# Reading the interface of a minibinder for a DUF1917 protein

The starting design was a helical minibinder of 72 residues, modelled against a DUF1917 domain-containing protein from Neoptera. The target sequence may represent just one domain of that protein.

Target sequence: MDAKFVFKCDVASKEIKNDCTLNPTDVTKGEAPWLWAKNNKYSLENVNGYCKVGKWMLFLSKADVNGIWTKIKEAVKTGDLWDAKVSTSADSEPLHAVIIYTKDYTDLDDVISVLDFLETSDIKPQGEVIRYKTDKQTGAGIYSRFNQKASIYDSKTIRQLKNNKRITDYFKPI

Starting binder: MSFEQQLLFYYAAVYAFNKAEEAGSREEFDAAFPKLSPEKLARLWDYLAENPGTVPWDYTEEFGEAFLRELQ

All structures and shifts in binding described here were computed, not measured.

The binder's first helix lay along the target, with L7 against target Y153 and L161, and Y10 against target L161 and I167. Helix 3 covered target I167, Y170 and F171. The loop after it reached target S151 and D154, and helix 4 rested on target I142 and F146. Each variant was made from, and compared with, the best design up to that point, called the parent.

## The loop and helix 4

The W57E change, in the loop after helix 3, sharply decreased predicted affinity. The tryptophan had lain against target V129, R131 and D154, and with glutamate there the binder could not be placed reliably. In this parent, the broad ring may have supplied packing that a smaller, charged side chain could not replace. The starting design remained the parent.

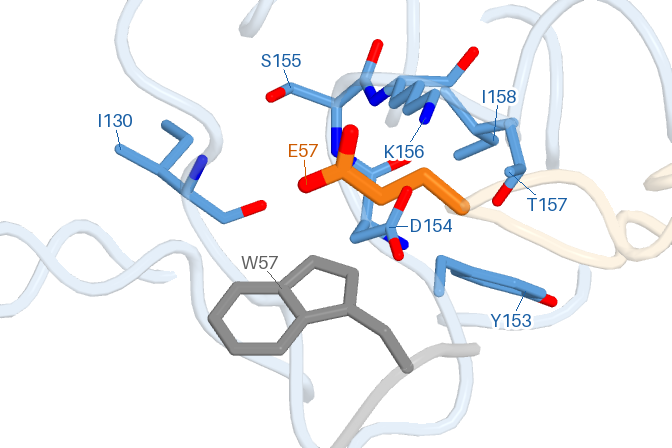
W57E laid onto the parent's pose near target Y153, D154 and T157, with the old side chain in gray, the new one in orange and target residues in blue. Only one of the repeated predictions is pictured each time, with dashes for its possible hydrogen bonds; the text goes by what most predictions agree on, which may be fewer bonds.

With F67L, in helix 4, the modelled interface improved greatly. Phenylalanine had packed against target I142, whereas leucine only grazed it. Elsewhere, binder Y59 gained a hydrogen bond to target Y143, and binder F3 and L44 picked up target Y153 and Y170, respectively, while binder P52 lost its backbone bond to target Q160. Removing the ring may have let the rest of the binder settle differently. This variant became the parent.

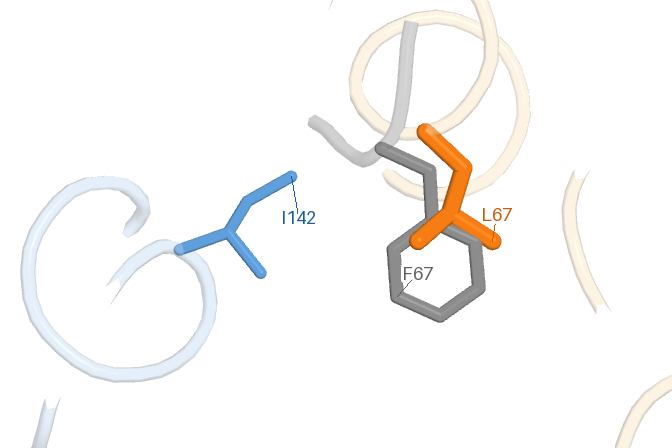
F67L beside target I142.

F9T/K40V/F63L, spread over helices 1, 3 and 4, was computed to be strongly unfavorable. In the parent, F9 had touched target I167, T168 and F171, K40 had brushed target Y170, and F63 had nestled among target I142, Y143, F146 and Q148. The variant had no dependable pose. Losing two aromatic rings is a plausible cause, though the effects of the three changes cannot be separated.

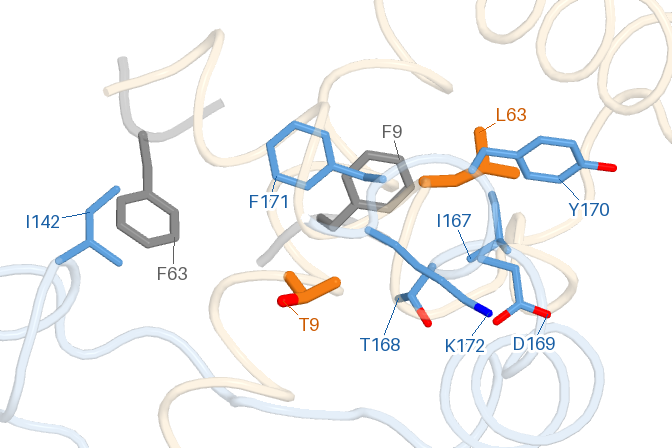
F63L and F9T laid onto the parent's pose, with target I142, I167, T168 and F171.

The loop change T60S was expected to reduce affinity. Neither threonine nor serine held a steady contact with the target, so the contacts do not explain why removing a methyl group mattered.

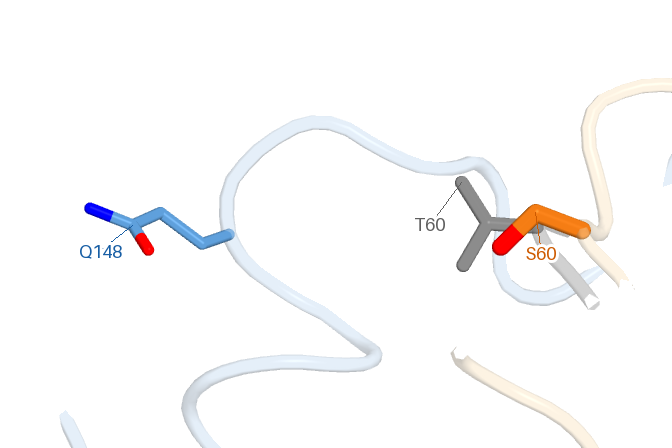
T60S with target Q148.

F63Y, in helix 4, was heavily disfavored by the calculation. Where phenylalanine had reached target I142, Y143, F146 and Q148, tyrosine kept only F146. The added hydroxyl needs both room and a polar partner, and this largely nonpolar patch may have offered neither.

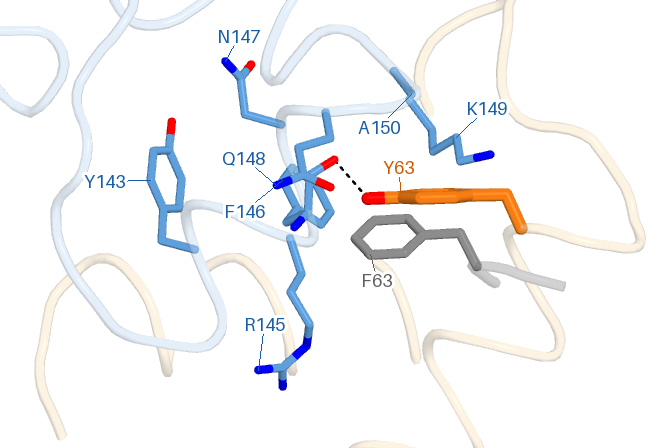
F63Y among target Y143, F146, Q148 and A150.

Predicted affinity fell steeply with D58S, in the loop. Serine preserved the aspartate's hydrogen bonds to the backbone and side chain of target S151 and touched target A150, but the salt bridge to target R131 was gone. Binder Y59 also lost its bond to target Y143, and a backbone bond to target Q160 shifted from binder T54 to P52. Hydrogen bonding to S151 was apparently no substitute for a negative charge beside the arginine.

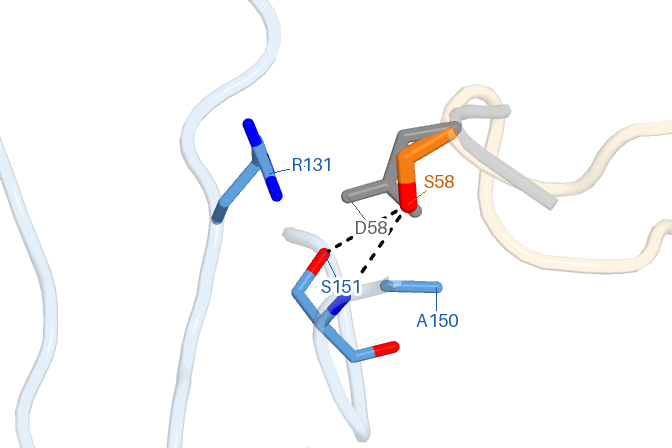
D58S with target R131, A150 and S151.

## The nonpolar patches and their surroundings

For F9Y/L48Q/E70D, in helices 1, 3 and 4, the modelled interface deteriorated badly. Binder F9 and L48 had both packed against target I167, while E70 had touched target I142 and formed a salt bridge with target R145. No reliable placement emerged for the variant. Bringing polar groups to a greasy surface could have been costly, as could shortening the acidic side chain, but no single change can be blamed.

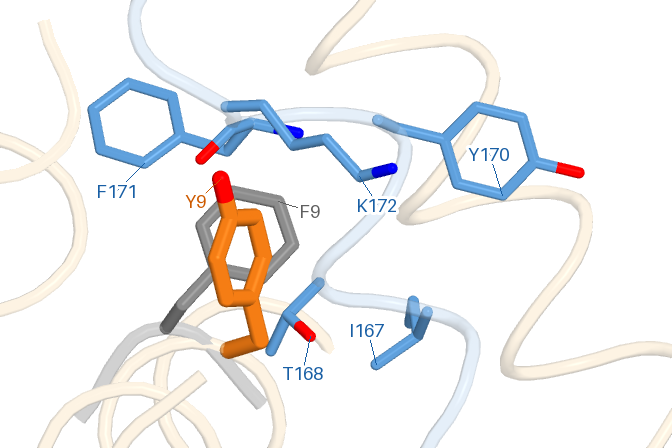
F9Y laid onto the parent's pose near target I167, T168 and F171.

T60Q, a longer polar side chain in the loop, was computed to be very unfavorable. Position 60 again made no lasting target contact. However, binder M1 and L48 came away from target F171 and I167, respectively, and binder W57 lost its backbone bond to target D154. Both changes at position 60 may have acted indirectly, through the shape of the loop.

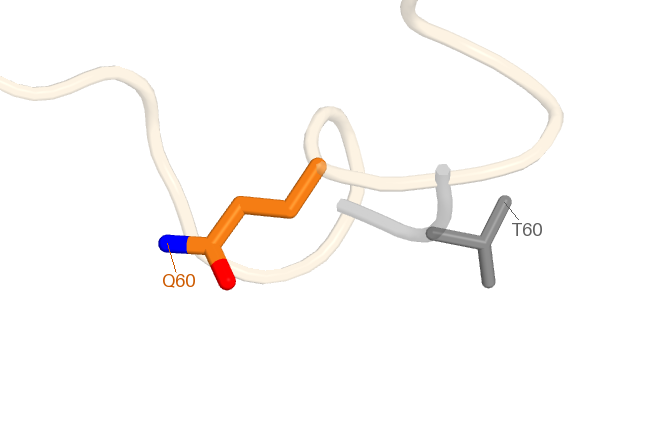
T60Q, with the parent laid onto the variant's pose and no target residue near enough to draw.

Enlarging the helix 4 ring with F63W greatly decreased predicted affinity. The phenylalanine's packing around target I142 and F146 gave way to an uncertain pose. Tryptophan is aromatic too, so its size or shape was the likelier problem.

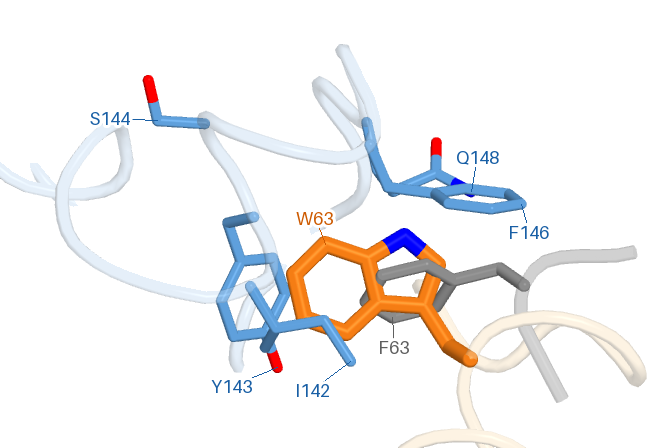
F63W laid onto the parent's pose among target I142, Y143, F146 and Q148.

The calculation also strongly disfavored F63Q. This binder could not be positioned with confidence either. A flexible, polar amide was probably a poor replacement for a flat ring against the target's isoleucine and aromatic side chains.

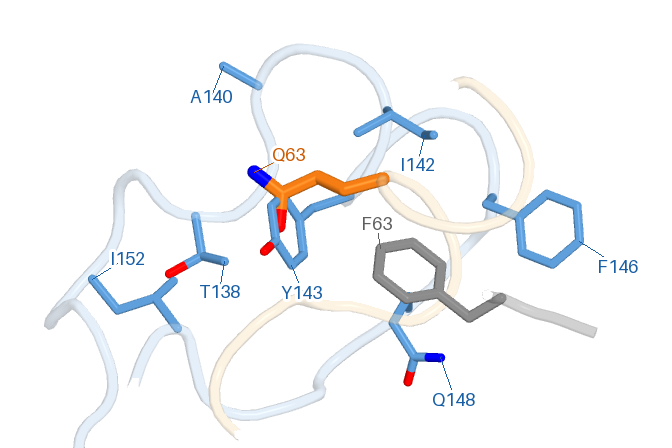
F63Q laid onto the parent's pose near target I142, Y143, F146 and I152.

F63D was expected to reduce affinity substantially. It left no trustworthy pose, and a short, charged side chain would be costly to bury where the ring had been. All four single changes at this position suggested a site matched to phenylalanine in both shape and nonpolar character. The parent still carried only F67L.

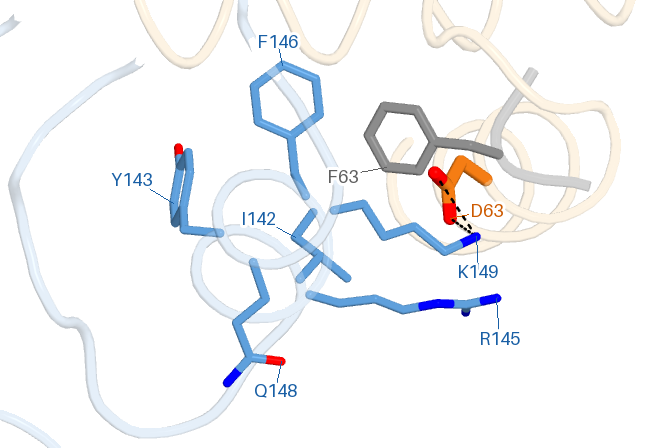
F63D with target I142, Y143, R145 and F146.

## Along the loop and helix 3

T54S/W57E/L67D, which altered the loop and helix 4, decreased predicted affinity. Serine 54 kept the backbone bond to target Q160 and added a side-chain bond, and D67 formed a salt bridge with target R145 where leucine had grazed target I142. But E57 only skimmed target R131 and D154, without the tryptophan's packing or backbone bond. Among other shifts, helix 1 gained contact with target F146, and binder Y59 lost its bond to target Y143. The new contacts seemingly did not offset the losses.

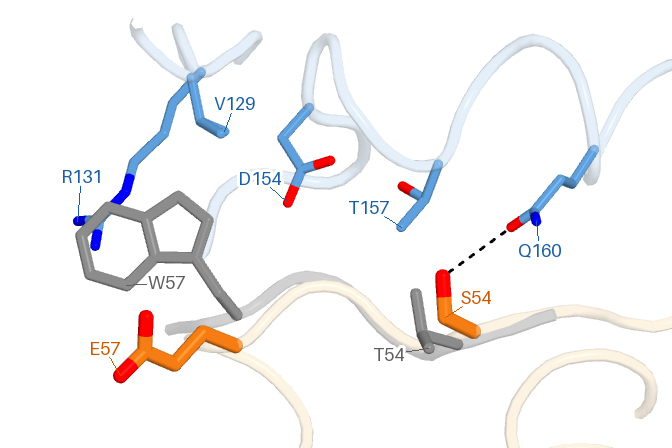
W57E and T54S with target V129, R131, D154 and Q160.

Y47E, in helix 3, increased predicted affinity. Tyrosine had hydrogen-bonded to target N164 and lain against target N164, R166 and I167. Glutamate instead packed against target Y170 and formed a hydrogen bond with it. Binder Y10 also gained bonds to the backbone of target Q160 and L161, and binder K40 settled onto target Y170. A carboxylate is a good partner for a tyrosine hydroxyl, which may explain part of the gain. The new parent carried Y47E/F67L.

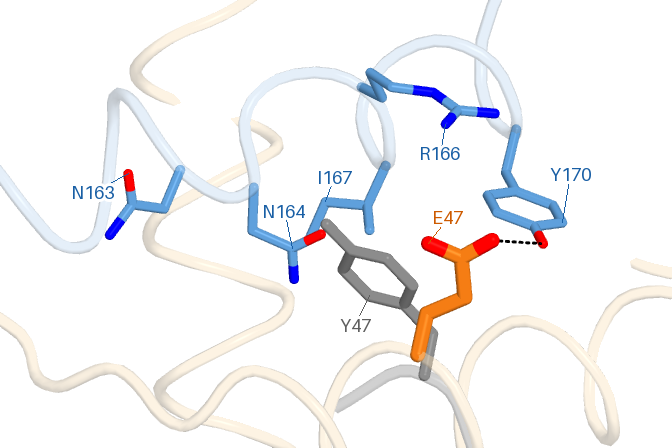
Y47E among target N164, R166, I167 and Y170.

Combining a helix 3 change with two in the loop, K40W/P52M/D58Y was computed to be highly unfavorable. In the parent, K40 had rested on target Y170, P52 had lightly touched target Q160, and D58 had held target R131 and S151. The variant's placement was too uncertain to read new contacts from. Losing the aspartate's charge would fit the D58S result, although the two other bulky replacements may have contributed.

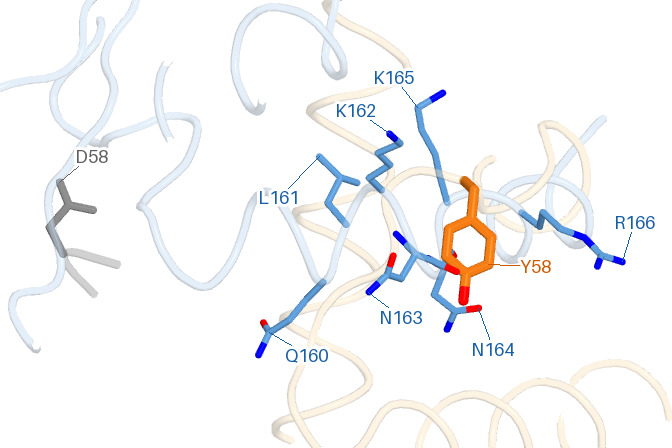
D58Y laid onto the parent's pose, with target residues Q160 through R166.

With M1L/T54S/D58Y, at the N-terminus and in the loop, the modelled interface deteriorated markedly. Leucine 1 touched target F171 where methionine had touched target T168, and S54 kept both of the threonine's bonds to target Q160. Tyrosine 58 lay against target K149, A150 and S151, but gave up the salt bridge to R131 and the hydrogen bonds to S151. Binder Y10 also lost its bonds to the target backbone, and binder L44 left target F171. D58Y is the likeliest cause, though it was never tested alone.

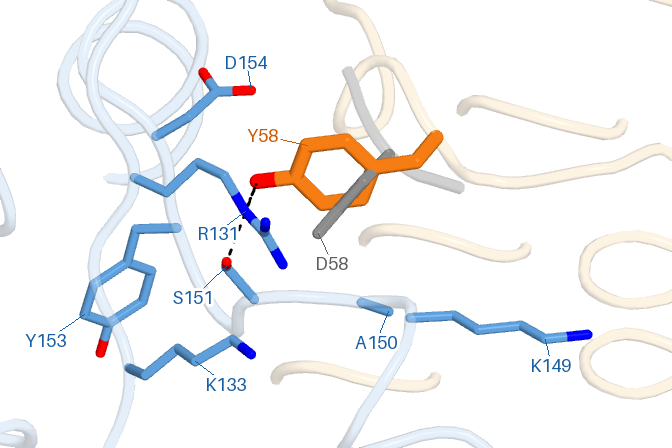
D58Y beside target R131, K149, A150 and S151.

R43G/G53S/W57E, spanning helix 3 and the loop, was expected to enhance affinity. Arginine 43 had packed against target Y170, and glycine bonded to that residue through its backbone instead. Where G53 had hardly reached target Q160, serine packed against it and hydrogen-bonded to target N164. Glutamate 57 retained what tryptophan had been doing in this parent, touching target V129 and making a backbone bond to target D154. Binder K40 gained a bond to the backbone of target K172, while binder Y10 and E47 lost their bonds to target Q160 and Y170, respectively.

All three changes were kept, and the credit belongs to the set. W57E had been strongly disfavored alone in the starting design, so its effect probably depended on the surrounding sequence.

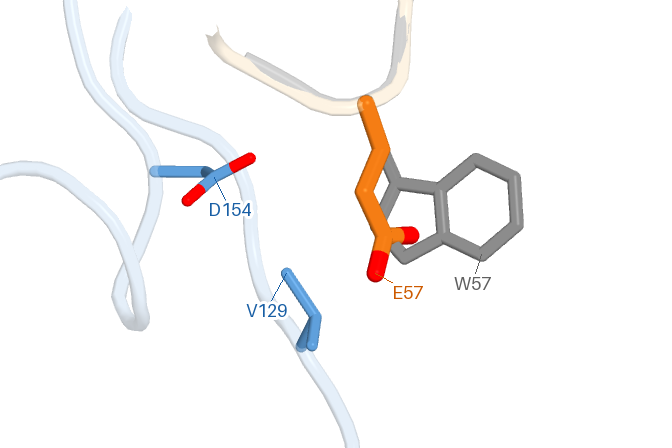
W57E with target V129 and D154.

## The interface as a whole

The best design carried R43G/Y47E/G53S/W57E/F67L. Its predicted affinity was far higher than that of the starting design, and its interface was modelled with confidence.

Final binder: MSFEQQLLFYYAAVYAFNKAEEAGSREEFDAAFPKLSPEKLAGLWDELAENPSTVPEDYTEEFGEALLRELQ

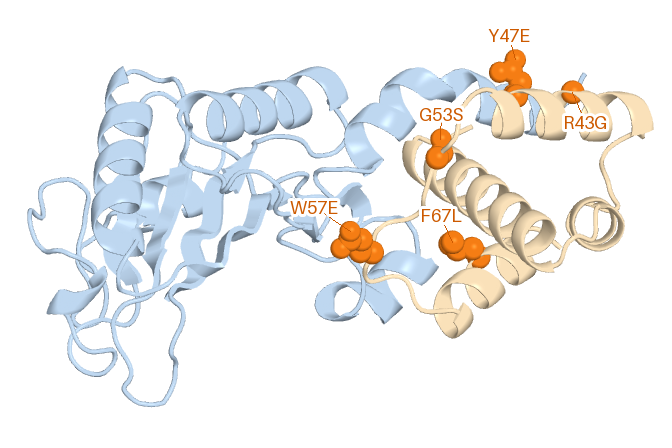
The final complex, with the target in pale blue, the binder in pale orange and side chains that differ from the start as orange spheres.

The predictions favored a binder that covers the target's nonpolar patches with closely fitting side chains. The clearest case was phenylalanine at binder position 63, against target I142, Y143 and F146. Nearby, at position 67, leucine was preferred to phenylalanine despite making less direct contact. Binder F9, L44 and L48 covered the patch around target I167 and F171, while binder F3, L7 and Y10 lined the surface around target Y153 and L161, although none of these six was changed alone.

Around those patches, the calculation favored specific polar partners: aspartate at binder position 58 beside target R131 and S151, and glutamate at 47, which in the final model lay against target Y170 and formed a salt bridge with target R166. Glycine 43, serine 53 and glutamate 57 were favored as a group.

The predictions argued against making binder position 63 larger, polar or charged, against removing the charge at 58, and against replacing T60 with serine or glutamine, even though that threonine made no steady contact with the target.